Client: An arginine in a loop marks the site on my target, an endonuclease from a candidate division SR1 bacterium.

The target sequence is: MKETLPFIEYNTSNKDYARYNRKNPTPAELKLWKEVLNKDQLGYRFLRQKLLSGFIADFYCSKLLLVIEVDGEIHNEQKEYDEERSKVLNDLGIFVMRFSNEQVLNDIDGVREEIKKQIFERSFVLGFR

My starting minibinder is: SEAEEWRIEEEIDDHMVEAGFILMELYKLRAAEGGDSAEIARLERELDRIMEEIRALRARLAQ

Modelled complex:
């Protein structure tokens, strides 16, 4: 039995990896989740470790097409990967916010205000209430 | 209803995953020397179909 597209089988492995990461967050991911994003604190539902477009997003709001990443080292070491990922996500209309671990751990109030601003702008652009 | 919106969001997300993998494959094929133009066209048509379905689903959410 041959696949028409390779994507059907990738979901099992990536879903298991995403499920593992949801149970094993970094300290910064946990802090951002608990203090800012969970329980619809900002008025929108975010999901953790969501598989998107072949990438796993730290936090994702489908209604706003908004990804939030907590990622201190990838920005410095994987420029080509970041560019490819950003291109795919942009072509899908998904906006990505990135914060360093240090920002989340040491300036959670600033992070919260930046996310609130972006939520406002995304809701305006997308025509949501 | 909230439950209906969540189901629509889930359906959109599933389509987004599929669209993203198609885009990644298209980028690879377009960059490869001697790329398969027929396969590129097929994937472009499939991507268009999926994106149209996503737009319809999102129109239901925008209200």
């Amino acid at each position: 039995m041959k696949e028409t597209l390779p994507f059907i089988e990738y979901n099992t492995s990536n879903k298991d990896y995403a499920r593992y990461n949801r149970k094993n967050p970094t300290p910064a991911e946990l802090k951002l989740w608990k203090e800012v994003l969970n329980k619809d604190q900002l008025g929108y539902r975010f999901l953790r470790q969501k598989l998107l477009s072949g990438f796993i997003a730290d936090f994702y709001c489908s209604k706003l097409l908004l990804v939030i990443e907590v990622d201190g080292e990838i920005h410095n070491e994987q420029k080509e990967y970041d560019e490819e990922r950003s291109k795919v996500l942009n072509d899908l209309g998904i906006f990505v916010m990135r914060f360093s671990n240090e920002q989340v751990l040491n300036d959670i109030d600033g992070v919260r205000e930046e996310i609130k601003k972006q939520i406002f702008e995304r809701s305006f652009v997308l025509g949501f209430r | 209803s909230e439950a209906e919106e969540w189901r629509i969001e889930e359906e959109i997300d599933d389509h987004m995953v599929e669209a993203g993998f198609i885009l990644m494959e298209l980028y690879k094929l377009r960059a490869a020397e001697g790329g398969d133009s027929a396969e590129i066209a097929r994937l472009e048509r499939e991507l268009d179909r999926i994106m149209e379905e996503i737009r319809a689903l999102r129109a239901r959410l925008a209200q």

Consultant: Every structure and outcome here is a model's prediction, untested by experiment. That arginine is the target's R45. The binder has two helices, and the first makes most of the contacts. Substitutions are always on the binder, and the residues they touch belong to the target.

Client: Take E to I at position 18, where the glutamate has no steady partner. How would you classify it?

Consultant: As affinity-enhancing in the prediction, so it becomes the baseline. The isoleucine only grazes F7, while binder M16 gains contact with target I94. A nonpolar residue may suit this edge better than a charge.

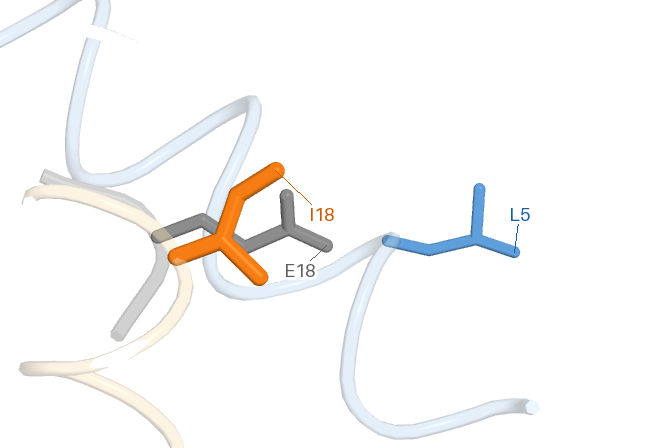
E to I at position 18 near target L5, with the old side chain gray, the new one orange and target residues blue. Each close-up shows one of several predicted models, with close polar atoms joined by dashes; only those that persist from model to model count as bonds in the text.

Client: Next, E to L at 5, I to L at 12, Y to R at 27 and R to N at 42. E5 forms a salt bridge with K63, I12 brushes S62, and R42 has no partner. Y27 lies against K87 and V88 and hydrogen-bonds to D91. Does binding survive intact?

Consultant: No, predicted binding weakens. No reliable pose emerges, and the loss can't be assigned to one substitution.

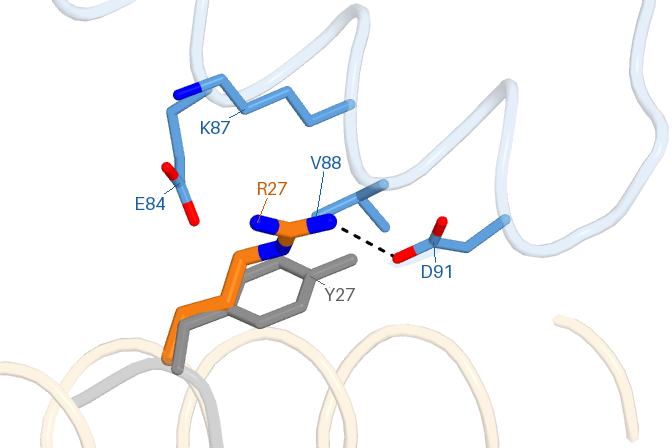
Y to R at position 27, with target E84, K87, V88 and D91.

Client: What do you expect from F to G at 21 with A to K at 62? F21 covers F7, Y10, S53 and G54, and A62 meets F128.

Consultant: Little change in predicted affinity, so the baseline stays. Glycine just reaches P6, and the lysine hydrogen-bonds to the L126 backbone. Binder L61 picks up F128, while M16 loses I94. Either the ring is dispensable or the gains offset its loss.

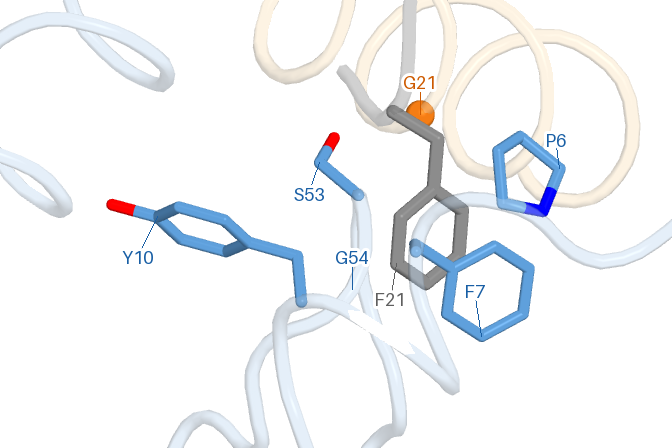
F to G at position 21, with target P6, F7, Y10, S53 and G54.

Client: How does E to W at 5 rate alone, replacing the partner of K63?

Consultant: It is predicted to reduce affinity, with no dependable pose. Tryptophan can't form the salt bridge, and the earlier mutant with leucine here also lost ground, so the negative charge probably matters.

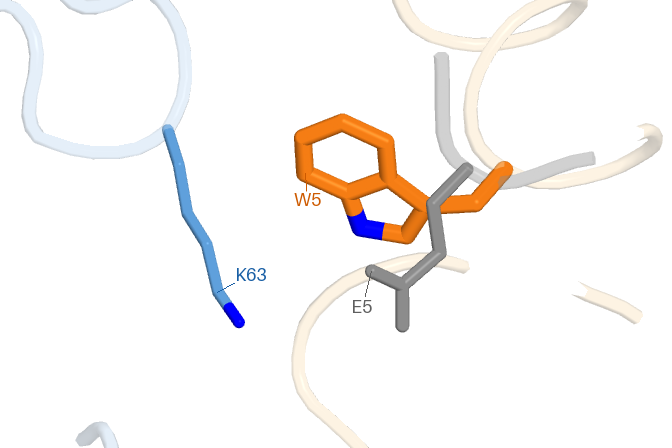
E to W at position 5, with target K63.

Client: Does binding hold with Y to Q at 27, the tyrosine touching K87, V88 and D91?

Consultant: No, predicted binding falls sharply, and the pose is uncertain. Glutamine can hydrogen-bond, but it probably lacks the reach and flat surface that let tyrosine serve all three partners.

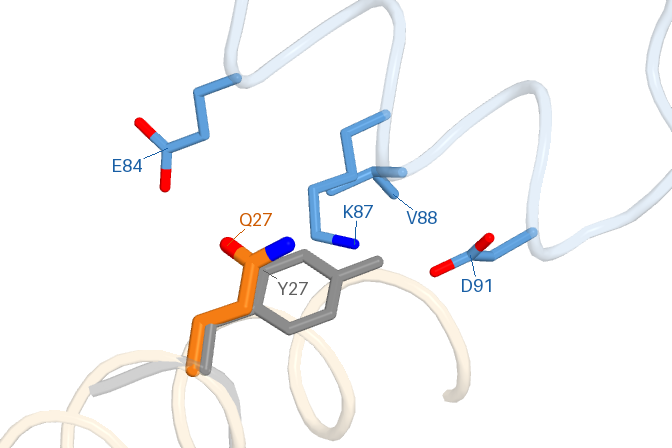
Y to Q at position 27, overlaid on the baseline pose, with target E84, K87, V88 and D91.

Client: Consider I to V at 18, F to Q at 21, Y to W at 27 and R to Y at 58. The first three touch the partners described, and R58 rests on L65 while hydrogen-bonding to the backbone of S62 and K63. Enhancing or reducing?

Consultant: Expected to be strongly reducing, with no trustworthy pose. Losing the tyrosine hydroxyl or the arginine's backbone bonds could each contribute.

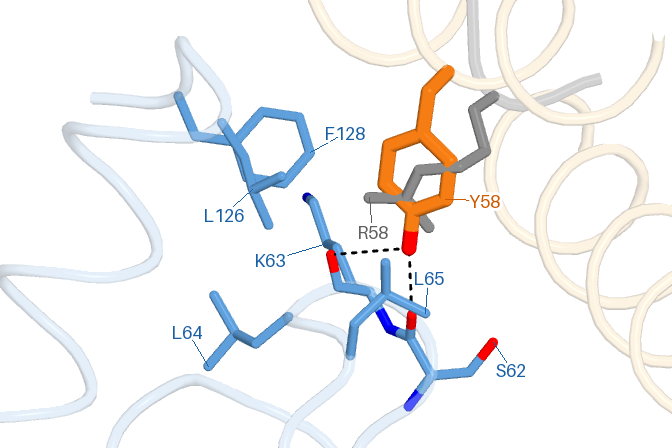
R to Y at position 58, with target S62, K63, L64, L65, L126 and F128.

Client: Classify E to K at 5, D to K at 13, M to F at 16 and I to L at 50. E5 pairs with K63, and D13 with K50 and S62. M16 touches L92, I94 and the S53 backbone, while I50 has no partner.

Consultant: Affinity-reducing, by prediction, and without a settled pose. Two acids that faced target lysines become lysines themselves, so repulsion is plausible.

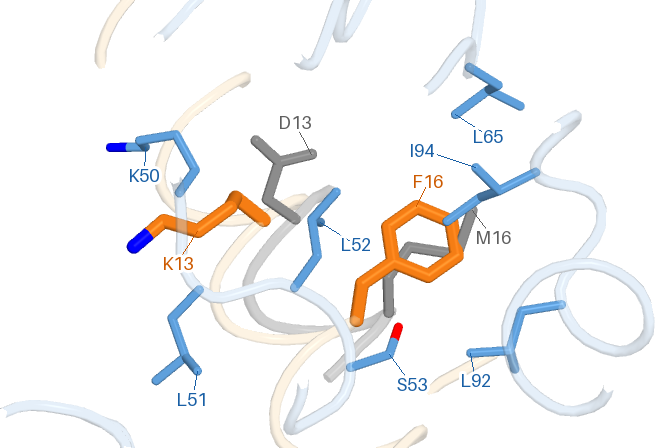
M to F at position 16 and D to K at 13, with target K50, L51, L52, S53, L65, L92 and I94.

Client: Now W to Y at 6, D to E at 14, M to L at 24 and E to R at 39. W6 leans on R45 and M24 on F55, and the others have no steady contact. Is binding preserved?

Consultant: Yes, and predicted binding improves greatly, making this the baseline. Y6 keeps R45 and adds a hydrogen bond to D40. L24 reaches E84 and V88 as well as F55. E14 stays free, and R39 skims E3. The hydroxyl and broader packing are likely contributors, though neither is isolated.

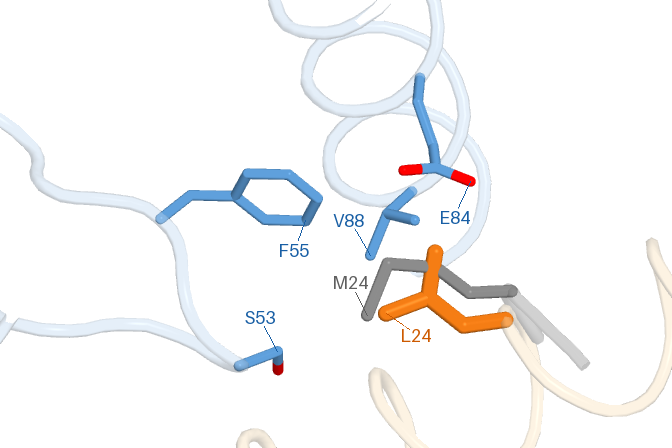
M to L at position 24, with target S53, F55, E84 and V88.

Client: What about L to N at 23, L to Y at 24, M to K at 51 and A to M at 62? L23 sits on D91 and L92, and L24 on F55, E84 and V88. M51 grazes L92, and A62 grazes G127 and F128.

Consultant: Expect a large reduction, with no reliable pose. Polar side chains beside L92 and a bigger one at 24 may spoil the hydrophobic fit.

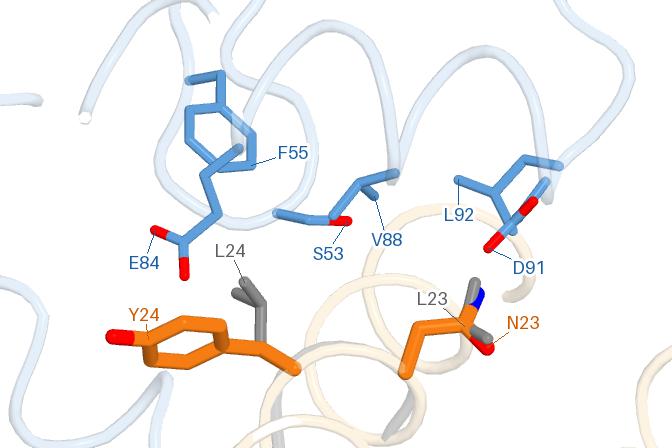
L to Y at position 24 and L to N at 23, overlaid on the baseline pose, with target S53, F55, E84, V88, D91 and L92.

Client: Where would you place D to Q at 13 with L to Y at 43? D13 salt-bridges K50 and hydrogen-bonds to Y60 and S62. L43 has no partner.

Consultant: The model makes it strongly affinity-reducing. Glutamine still touches K50 and Y60 but loses the salt bridge and the S62 bond, while Y43 meets P6. The missing charge is the likelier cause.

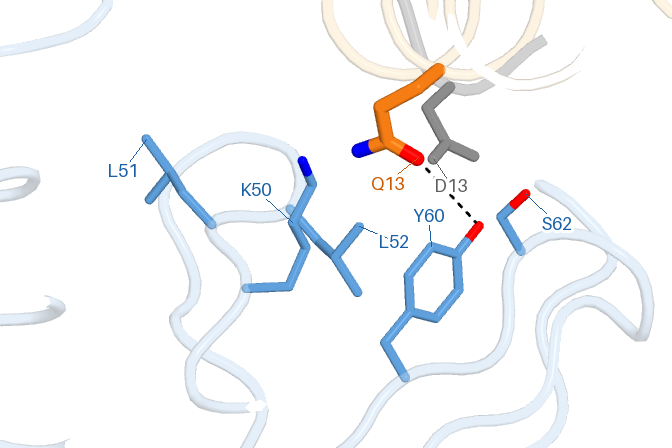
D to Q at position 13, with target K50, L51, L52, Y60 and S62.

Client: Does binding withstand E to H at 9 with L to K at 24? E9 pairs with R45 and touches S62, and L24 covers F55, E84 and V88.

Consultant: No, it weakens greatly in the prediction, and the pose is unresolved. The mutant gives up a salt bridge and puts a charge on a largely nonpolar patch; either could matter.

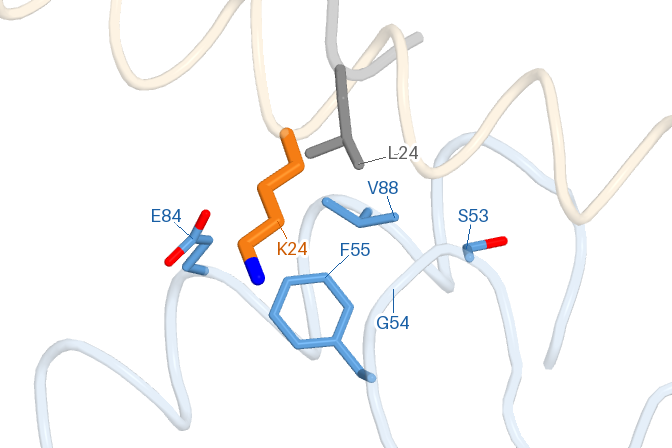
L to K at position 24, with target S53, G54, F55, E84 and V88.

Client: Should R to K at 39, which only skims E3, raise or lower affinity?

Consultant: It is expected to do neither, and the baseline stands. Lysine makes no steady contact, suggesting that the arginine's touch adds little.

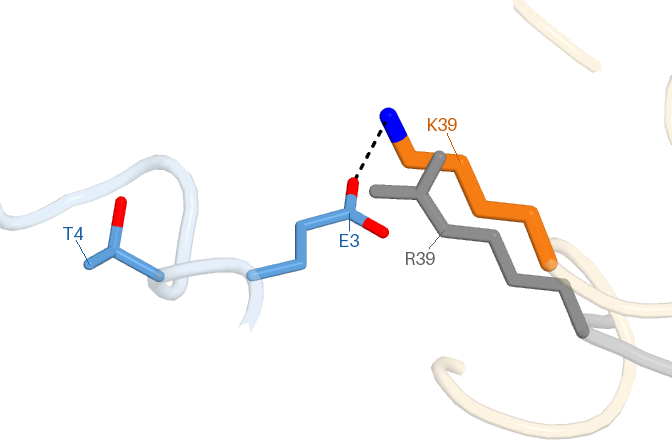
R to K at position 39, with target E3 and T4.

Client: Classify I to R at 12, L to K at 24, E to K at 25 and L to M at 43. I12 brushes S62, L24 has its F55 patch, and the others are free.

Consultant: Strongly affinity-reducing, as modelled, with no credible pose. Lysine at 24 is again a suspect, as is added positive charge against a lysine-rich site.

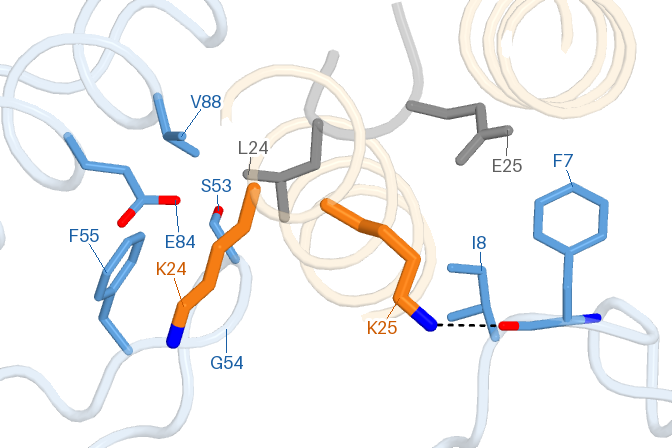
L to K at position 24 and E to K at 25, with target F7, I8, S53, G54, F55, E84 and V88.

Client: Is binding intact with M to F at 16 alone? The methionine contacts L92, I94 and S53.

Consultant: No, predicted binding weakens. Phenylalanine keeps those partners and adds L52 and L65. Binder L23 gains V88 and M51 gains L92, though F21 loses S53. The contacts don't explain the drop; perhaps the rigid ring fits less comfortably than a flexible chain.

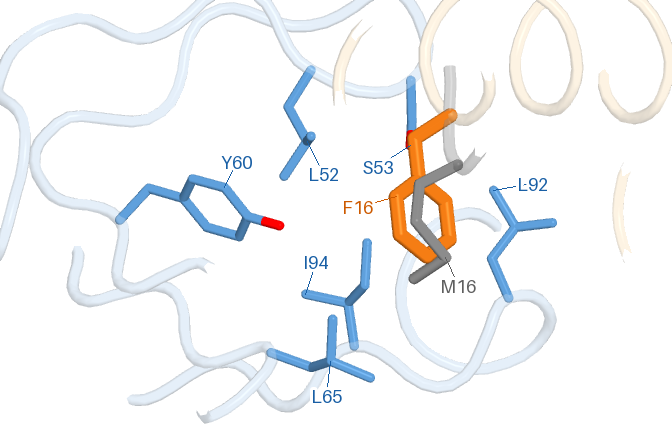
M to F at position 16, with target L52, S53, Y60, L65, L92 and I94.

Client: Take Y to R at 6, L to W at 24, Y to R at 27 and R to E at 39. Y6 touches D40 and R45, L24 the F55 patch, Y27 the K87, V88 and D91 group, and R39 just E3. Which way does affinity go?

Consultant: It is expected to fall steeply. R6 sits against R45, and binder E9 loses its salt bridge there. W24 bonds to the S53 backbone but leaves F55, and E39 is free. R27 pairs with E84 and D91 yet lies close to K87. Repulsion and lost packing probably outweigh the new bonds.

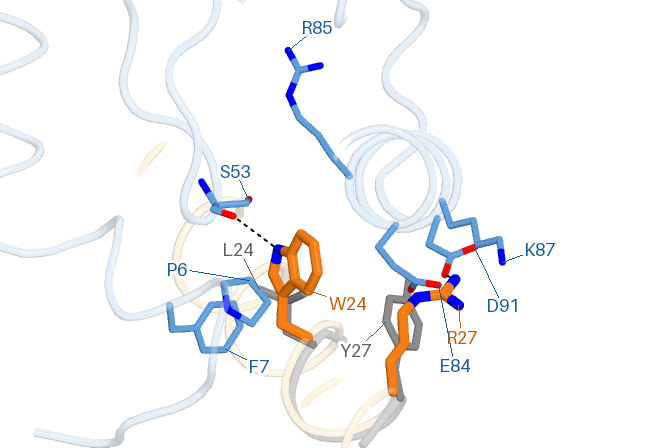
L to W at position 24 and Y to R at 27, with target P6, F7, S53, E84, R85, K87 and D91.

Client: How do you rate I to L at 18 with A to L at 19? They lightly touch L5 and L92, respectively.

Consultant: Strongly reducing for predicted affinity, with no firm pose. There may be no room for leucine at 19, although the change at 18 can't be excluded.

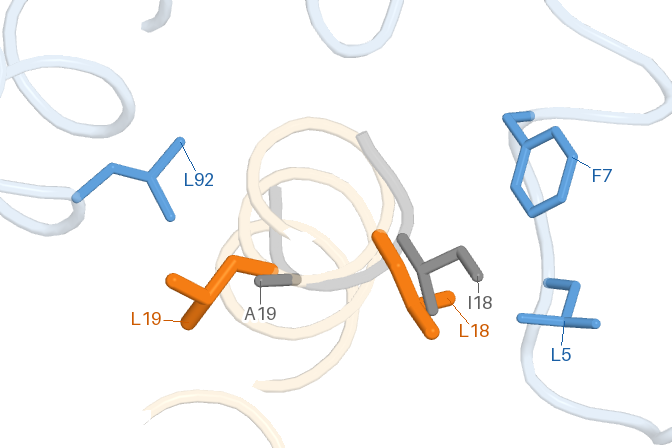
A to L at position 19 and I to L at 18, overlaid on the baseline pose, with target L5, F7 and L92.

Client: Does binding survive E to S at 10, F to M at 21, L to K at 24 and L to M at 43? E10 grazes R45, F21 covers F7, S53 and G54, L24 has its usual patch, and L43 is free.

Consultant: No, the predicted loss is large. S10 has no partner, M21 shifts to I8 and Y10, M43 meets F7, and K24 keeps only F55. Binder Y6 also loses its packing on R45, and E9 on S62. Every mutant with lysine at 24 fares badly, though it never appears alone.

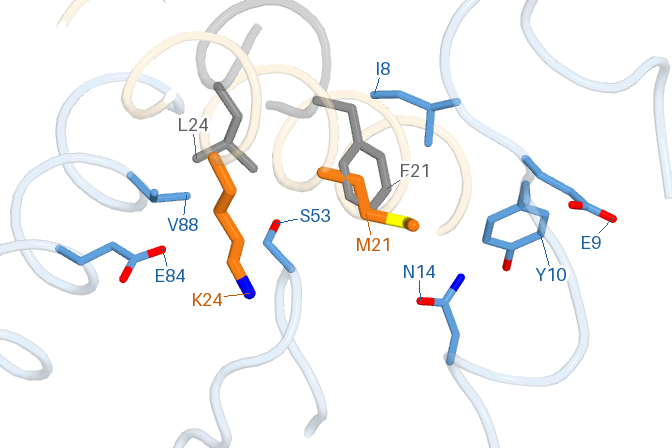
F to M at position 21 and L to K at 24, with target I8, E9, Y10, N14, S53, E84 and V88.

Client: And E to K at 2 with E to D at 10? E2 lies near the like-charged D40, and E10 grazes R45. Enhancing or reducing?

Consultant: Expected to be enhancing, and it becomes the baseline. K2 lightly touches D40 and G43, and D10 forms a salt bridge with R45, although binder M16 loses its S53 bond. Relieved repulsion and the new pairing may both help.

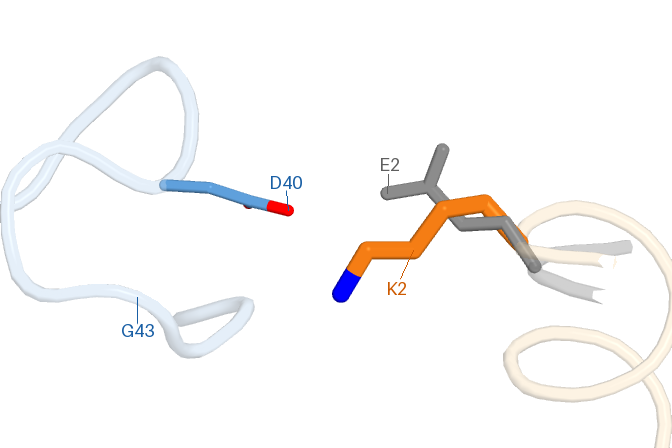
E to K at position 2, with target D40 and G43.

Client: Which design is best overall?

Consultant: That last one, which has a confidently modelled interface and is predicted to bind far better than the start. It carries K2, Y6, D10, E14, I18, L24 and R39.

Its sequence is: SKAEEYRIEDEIDEHMVIAGFILLELYKLRAAEGGDSARIARLERELDRIMEEIRALRARLAQ

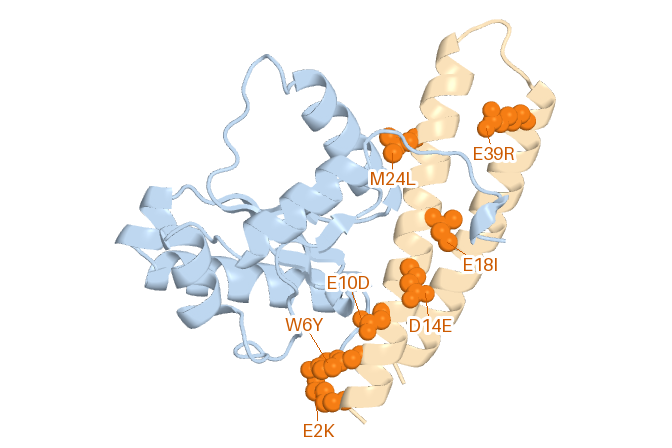
The final complex, with the target pale blue, the binder pale orange and side chains that differ from the start as orange spheres.

Client: So what does this target want?

Consultant: The predictions favor acids at binder positions 5, 9, 10 and 13, facing target K63, R45 and K50, with tyrosine at 6 linking R45 and D40. Further along, they favor methionine at 16 and leucines at 23 and 24 against target L92, I94, F55 and V88, isoleucine at 18 by L5, and tyrosine at 27 bonding to D91. R58 on the second helix holds the target backbone, while positions 21 and 39 look more tolerant.

They disfavor losing those acids or Y27, placing positive charge against R45 or the lysines, and putting a charge at 24. Extra bulk at 16, and possibly at 19 and 24, also scores poorly, so adding contacts is no guarantee of stronger predicted binding.